User: How does this antibody Fv sit on its target, a DUF982 domain-containing protein from Mesorhizobium?

Target: MARHWFYSPVPVSCERAGMCYHVNNVERAAEELLKWTKRGPKWNYAVRICMACLADQMPTQEARKAFESAANEEGMFLTPS

Starting design: VH: EVQLVQSGAEVKKPGSSVKVSCKASGGSSRIYLVSWVRQAPGQGLEWMGGIHPIFDITNYAQKFQGRVTITADESTSTAYMELSSLRSEDTAVYYCARRGLSISGNGTPSWGQGTLVTVSS VL: NFMLTQPHSVSESPGKTVTISCTRSSGNIGDYSVYWYQQRPGSAPTTVIYRNDQRPSGVPDRFSGSIDSSSNSASLTISGLKTEDEADYYCQSGDSDNEEYVFGGGTKLTVL

Predicted structure:
């Protein structure tokens, strides 16, 4: 498995009104986690799960779940309407 | 290719500590895992713990929790494992293993040559 | 937590084929990558299979890895056995619940 693709993108933080940034794989999710500042319990879990997934020791879908939770904690996850 | 060179053999007394180093050369991955694995005489491989240096995230096997400290210095490409309160049962060869986790890496673990630590009175 | 169980020893003649099993006690073997290491006496381990079935550069194609979900096991298969293949072989896999890595107990391969 060359890349760890999510079954659907995770929308995060809009830098401008109406514009969303989408994260669609674990490699990008790890890069986003490096940028975030709150670094609470969900962030810590997401980092560990994403690293395990990149090491092929965790299903990609578990990394997606963990990343979504961390995005919400950071205040960046867009709520579905 | 990543090459790992470990510090030399050590002889320690019970109750003391040992710190083994593992210096990498050749690797360029920013995201990687360094694991520490030991092997007592005549025994199998035993995972002790590991570190993801870029996130400063460590994991320790439950058996070693409280006695092992794993650290890394990215500026020197060197990882360290310190084991405290040594007992004769800690006599073993200690290995480091490193694998890149980035898209460009193939994910193959590389192993250091091993460091013999002998604990005797 | 989980265990990886390997046969203690296996033996086979040069030129023949041997299969070393690695059975996972809980969780699905297919959800975590399996690694295989070769350790010759007096030497550090080397990687012969990564990510279930991939060979590092320099490892002969007579080494292969596979996963069997129905038996919840991984296998290392070595065909065309050579006396230089005599070594200990370890499987390794991960555990998402405890964030630990686990080695199998090891298999001593004798080539006679």
């Amino acid at each position: 498995m060359a890349r760890h693709w999510f079954y659907s993108p995770v929308p995060v933080s809009c830098e401008r009104a109406g514009m969303c940034y989408h994260v669609n794989n674990v490699e990008r999710a790890a890069e986003e986690l490096l940028k975030w500042t709150k670094r609470g319990p969900k962030w810590n879990y997401a980092v560990r799960i994403c690293m395990a997934c990149l090491a092929d020791q965790m299903p990609t879908q578990e990394a997606r779940k963990a990343f979504e939770s961390a995005a919400n904690e950071e205040g960046m996850f867009l709520t579905p309407s | 290719e990543v090459q790992l060179v470990q510090s030399g053999a050590e002889v320690k007394k019970p109750g003391s500590s040992v710190k083994v180093s593992c210096k990498a050369s050749g690797g360029s991955s920013r995201i990687y895992l360094v694991s520490w694995v030991r092997q007592a005489p005549g025994q199998g491989l035993e995972w002790m713990g590991g570190i993801h240096p870029i996130f400063d995230i460590t994991n320790y096997a439950q058996k070693f929790q409280g006695r092992v400290t794993i650290t890394a210095d990215e500026s020197t490409s060197t990882a360290y494992m310190e084991l405290s309160s040594l007992r004769s049962e800690d006599t073993a060869v200690y290995y480091c293993a490193r694998r890149g986790l980035s898209i460009s890496g193939n994910g193959t673990p590389s192993w250091g040559q091993g460091t013999l630590v002998t604990v005797s009175s | 937590n989980f265990m990886l169980t390997q046969p203690h020893s296996v033996s086979e003649s040069p030129g023949k084929t041997v299969t070393i099993s690695c059975t996972r006690s809980s969780g699905n073997i297919g959800d975590y990558s399996v690694y295989w290491y070769q350790q010759r006496p007096g030497s550090a381990p080397t990687t012969v299979i990564y990510r279930n079935d991939q060979r590092p550069s320099g490892v002969p194609d007579r080494f292969s890895g596979s996963i069997d979900s129905s038996s919840n096991s991984a296998s290392l298969t070595i065909s065309g056995l050579k006396t230089e293949d005599e070594a200990d072989y370890y499987c390794q896999s991960g555990d998402s619940d405890n964030e630990e890595y686990v080695f199998g107990g090891g298999t001593k391969l004798t080539v006679l």

Model: The structures and effects on binding described here all come from computation, not experiment. Numbering is sequential along each chain.

The heavy chain covers a largely hydrophobic, helical patch. Its CDR-H2 loop meets target L34, W43, V47 and M51, while CDR-H3 reaches target L54 and A55. The light chain lies along the target loop from D56 to P59, and both chains make polar contacts with target R48.

User: What does heavy-chain R to M at position 99 do?

Model: It brings a large predicted loss. This CDR-H3 arginine rests against target A55 and hydrogen-bonds to its backbone. Methionine's side chain cannot donate that bond, but the variant has no reliable pose to show what causes the loss.

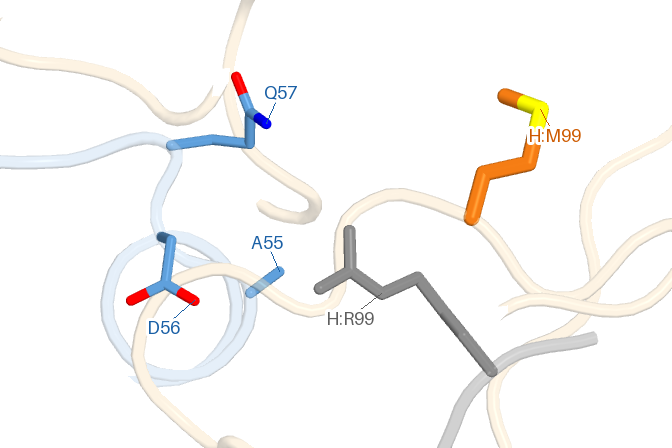
Heavy-chain R to M at position 99 is overlaid on the earlier pose, with the old side chain gray, the new one orange and target A55, D56 and Q57 blue. Dashes in these pictures mark polar contacts in a single prediction; the text follows the consensus of the predictions, so the two can differ.

User: And heavy-chain L to I at position 101?

Model: The predicted loss is large. Leucine sits against target L54 and A55, whereas the isoleucine variant cannot be placed with confidence. Isoleucine is equally bulky but branches nearer the backbone, so shape may matter here.

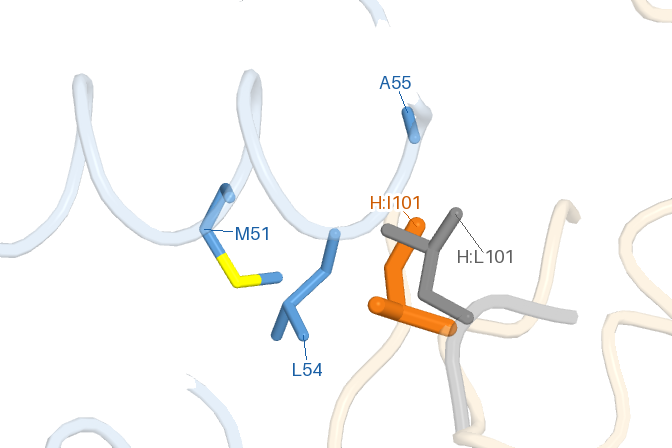
Heavy-chain L to I at position 101 appears with target M51, L54 and A55.

User: What about heavy-chain F to L at position 55?

Model: A large predicted loss follows. The CDR-H2 phenylalanine nestles among target L34, W43, V47 and M51, and with leucine no dependable pose emerges. A smaller side chain probably cannot cover this patch as the flat ring does.

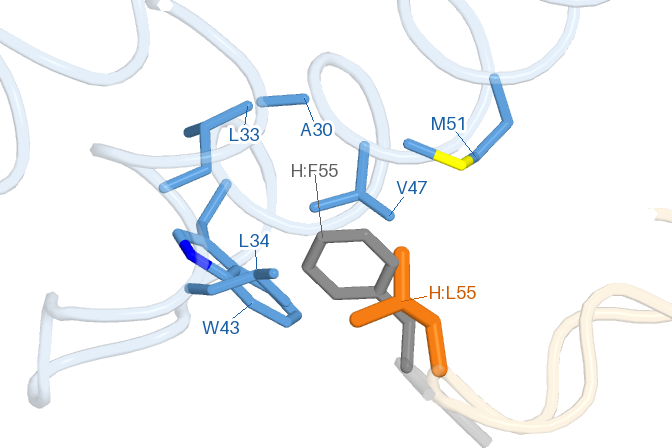
Heavy-chain F to L at position 55 is shown among target residues including L34, W43, V47 and M51.

User: How does light-chain D to K at position 31 fare?

Model: Predicted binding is about the same, so the starting design remains the current lead. Aspartate leans on target P59, which lysine only brushes. Elsewhere, hydrogen bonds to target R48 and D56 disappear, while contacts with target M1 and L34 appear. Tolerance of the reversal suggests that charge matters little here.

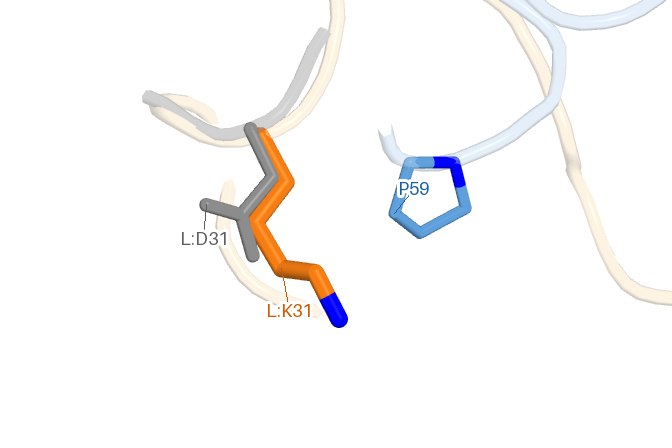
Light-chain D to K at position 31 appears beside target P59, with the old binder overlaid on the new pose.

User: What happens with heavy-chain R to S at position 99?

Model: The prediction is essentially unchanged, and the mutation is not kept. Serine gives up arginine's contacts with target A55 and forms no steady replacement. The arginine hydrogen bond therefore looks dispensable in this design, and the contacts do not explain why serine is tolerated when methionine is not.

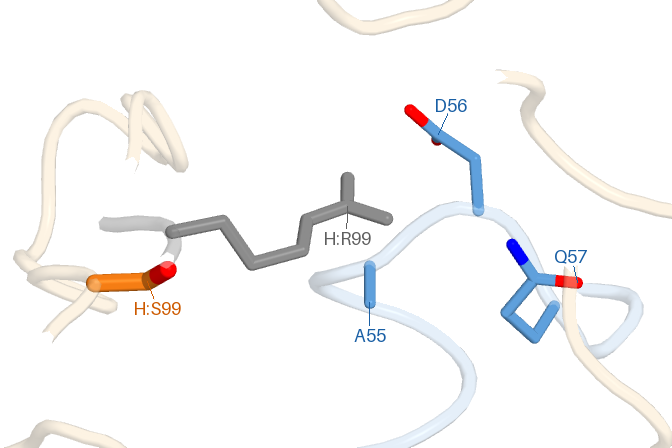
Heavy-chain R to S at position 99 is drawn with target A55, D56 and Q57.

User: And light-chain S to D at position 93?

Model: This gives a predicted gain and becomes the current lead. The CDR-L3 serine grazes target Q57, and aspartate has no lasting target contact, so the benefit is probably indirect. Heavy-chain I31 and I57 pick up target E31 and M51 respectively, and heavy-chain I103 forms a backbone hydrogen bond with target M1. Some contacts with target R48 and D56 are lost.

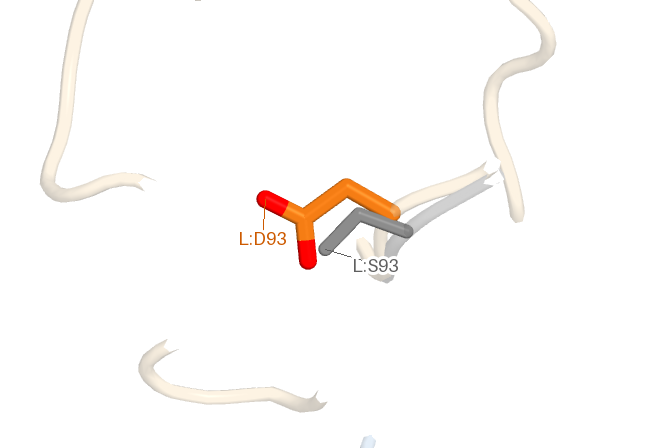
Light-chain S to D at position 93 is shown with the old binder overlaid on the new pose and no target residue close enough to draw.

User: On that background, what does heavy-chain F to L at position 55 do?

Model: Again there is a large predicted loss. The ring's packing against target L34, W43, V47 and M51 gives way to an uncertain pose. The same result on two backgrounds strengthens the case for a broad aromatic side chain.

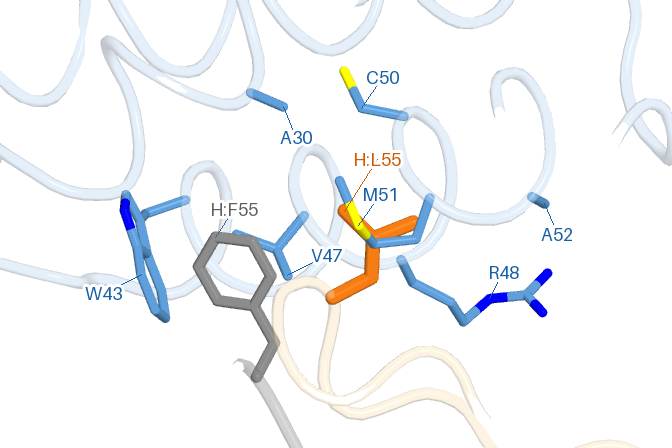
Heavy-chain F to L at position 55 is overlaid on the earlier pose near target residues including W43, V47 and M51.

User: What about heavy-chain L to G at position 33?

Model: The variant shows a large predicted loss. This CDR-H1 leucine only skims target A55, yet glycine leaves the complex without a convincing arrangement. Leucine may support the neighbouring binding loops, which flexible glycine has no side chain to do.

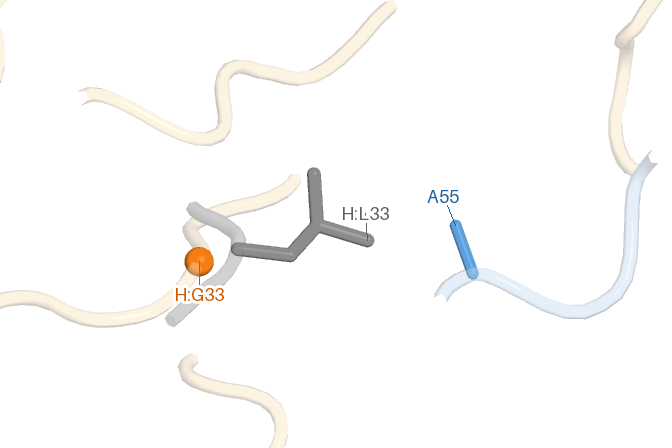
Heavy-chain L to G at position 33 is overlaid on the earlier pose beside target A55.

User: How does heavy-chain R to N at position 99 compare?

Model: It produces a large predicted loss. In the current lead, arginine hydrogen-bonds to the backbone of target L54 and forms a salt bridge with target D56. Shorter, neutral asparagine yields no trustworthy pose. Lost reach and charge are an incomplete explanation, since the starting design tolerates serine.

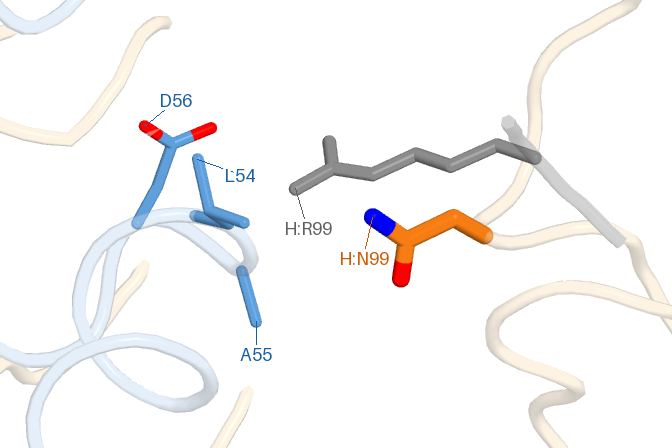
Heavy-chain R to N at position 99 is overlaid on the earlier pose with target L54, A55 and D56.

User: And light-chain Y to E at position 35?

Model: A large loss is predicted. Tyrosine makes only slight contact with target D56, and the glutamate variant's placement is unresolved. A negative charge near that aspartate may be repelled, or removing the ring may disturb the antibody's own packing.

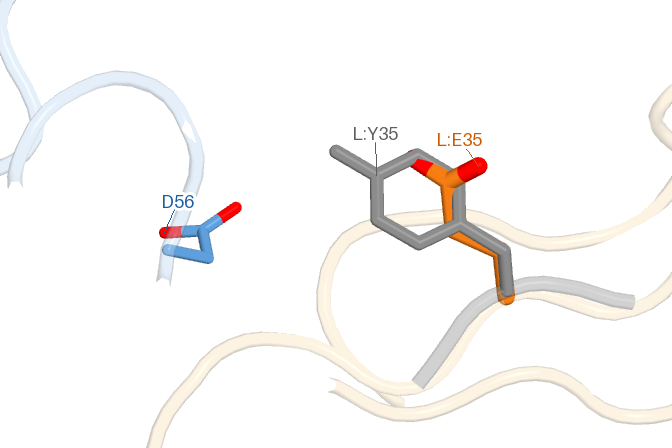
Light-chain Y to E at position 35 is overlaid on the earlier pose beside target D56.

User: What comes of light-chain E to L at position 99?

Model: The result is a predicted gain, and leucine joins light-chain D93 in the current lead. Glutamate pairs with target R48 in the starting design, but just before this mutation it lies against target Q57, with a backbone hydrogen bond. Leucine keeps both Q57 interactions, while heavy-chain I31 loses target E31. These contacts do not account for the gain, though an uncharged side chain may be easier to shield from water.

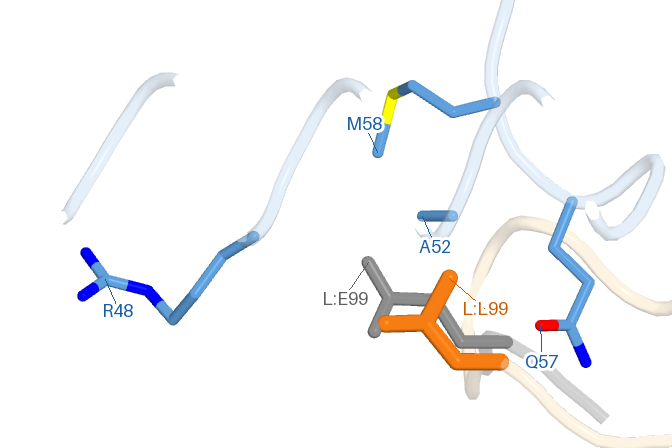
Light-chain E to L at position 99 appears with target R48, A52, Q57 and M58.

User: What about heavy-chain L to R at position 33?

Model: That causes a large predicted loss. Leucine's glancing contact with target A55 is replaced by no clear binding arrangement. With glycine and long, charged arginine both disfavoured, the site seems to suit moderate hydrophobic bulk.

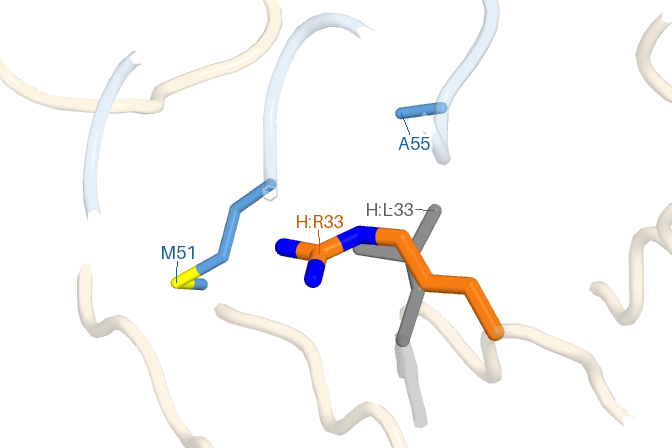
Heavy-chain L to R at position 33 is shown with target M51 and A55.

User: And light-chain L to S at position 99?

Model: It leads to a predicted loss. Leucine's packing and backbone hydrogen bond with target Q57 dwindle to a faint contact. The larger nonpolar side chain may help hold CDR-L3 against the target loop.

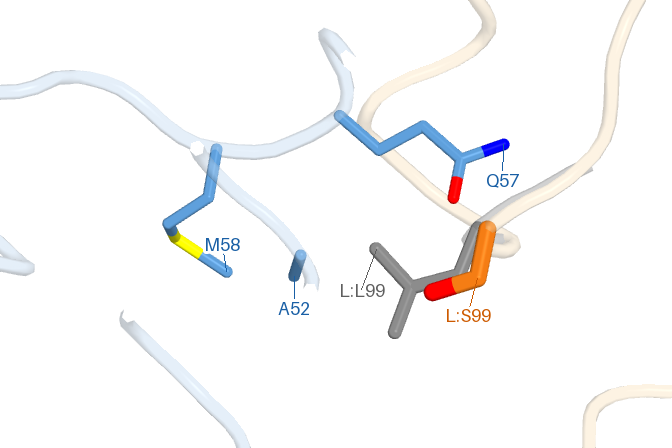
Light-chain L to S at position 99 is drawn with target A52, Q57 and M58.

User: How does heavy-chain S to G at position 102 fare?

Model: A predicted gain makes this variant the current lead. Serine lightly touches target E27, and glycine lightly touches both E27 and L54. Light-chain R51 gains a salt bridge with target D56, while heavy-chain R99 loses its hydrogen bond to target L54. Glycine may let CDR-H3 settle into a more favourable shape.

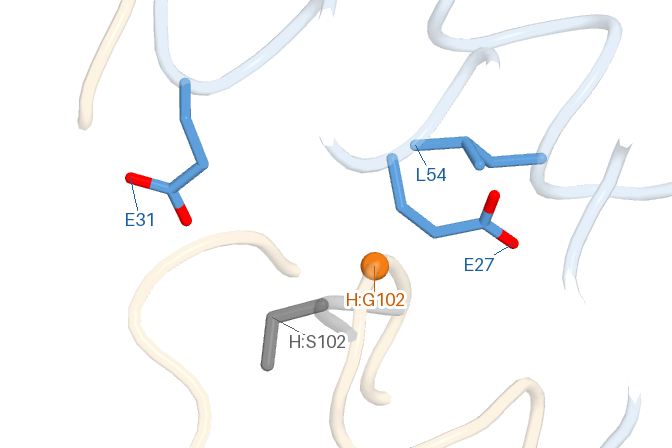
Heavy-chain S to G at position 102 appears with target E27, E31 and L54.

User: With that glycine present, what does heavy-chain R to M at position 99 do?

Model: The predicted loss is again large. Arginine now simply rests on target A55, yet methionine still gives no reliable pose. A missing hydrogen bond to the target is thus an unlikely cause, and the contacts offer no other.

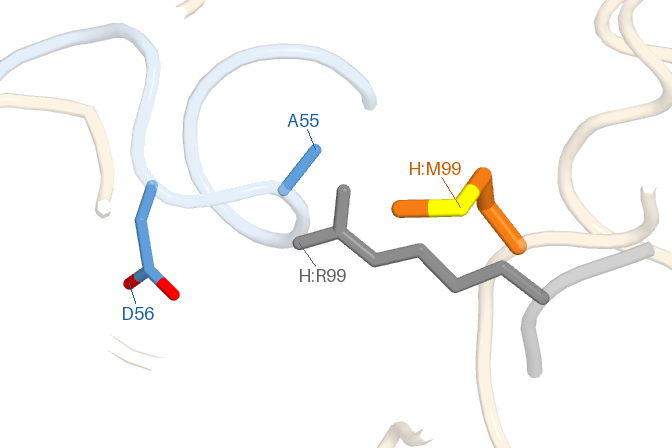
Heavy-chain R to M at position 99 is overlaid on the earlier pose with target A55 and D56.

User: What about light-chain L to D at position 99?

Model: It carries a large predicted loss. In the current lead, leucine brushes target R48, A52 and M58, whereas aspartate just grazes target Q57. The pose shifts, and heavy-chain L101 loses its packing on target A55. Together with glutamate and serine, this suggests a preference for a nonpolar residue, despite the nearby target arginine.

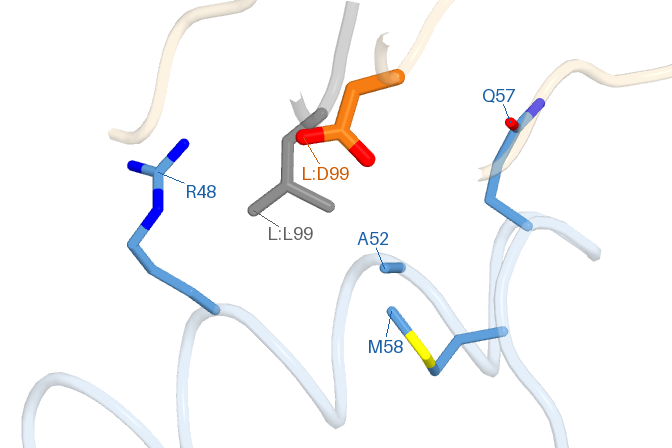
Light-chain L to D at position 99 is shown with target R48, A52, Q57 and M58.

User: Which design comes out best, and what does this target want from a binder?

Model: The best combines light-chain S to D at position 93, light-chain E to L at position 99 and heavy-chain S to G at position 102. Its predicted gain over the start is large, and its modelled interface is moderately confident.

Best design: VH: EVQLVQSGAEVKKPGSSVKVSCKASGGSSRIYLVSWVRQAPGQGLEWMGGIHPIFDITNYAQKFQGRVTITADESTSTAYMELSSLRSEDTAVYYCARRGLGISGNGTPSWGQGTLVTVSS VL: NFMLTQPHSVSESPGKTVTISCTRSSGNIGDYSVYWYQQRPGSAPTTVIYRNDQRPSGVPDRFSGSIDSSSNSASLTISGLKTEDEADYYCQDGDSDNLEYVFGGGTKLTVL

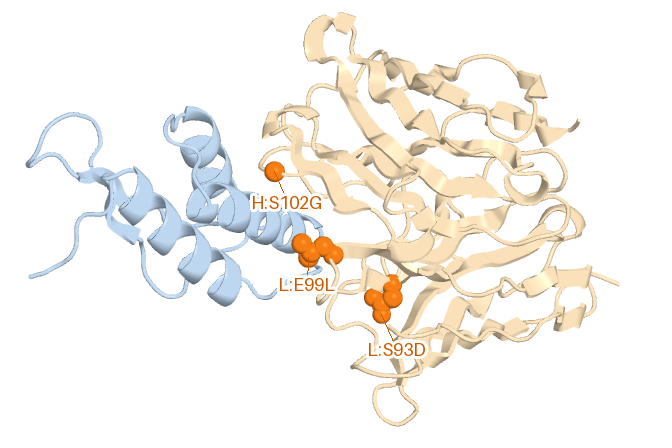
The whole final complex shows the target in pale blue and the binder in pale orange, with side chains that differ from the start as orange spheres.

The predictions favour well-fitted hydrophobic side chains on the target helices: aromatic heavy-chain F55 against target L33, L34, W43, V47 and M51, and heavy-chain L101 against target L54 and A55. Along the target loop, light-chain R51 pairs with target D56 and light-chain Y32 and Y101 meet target Q57, though no variant tests those positions.

Where direct contact is slight or absent, the predictions favour leucine at heavy-chain 33 and light-chain 99, tyrosine at light-chain 35, aspartate at light-chain 93 and glycine at heavy-chain 102. At heavy-chain 99 they support keeping arginine and avoiding methionine or asparagine, with serine tolerated in the starting design. They also argue against leucine at heavy-chain 55, isoleucine at heavy-chain 101, glycine or arginine at heavy-chain 33, glutamate at light-chain 35, and small polar or acidic residues at light-chain 99.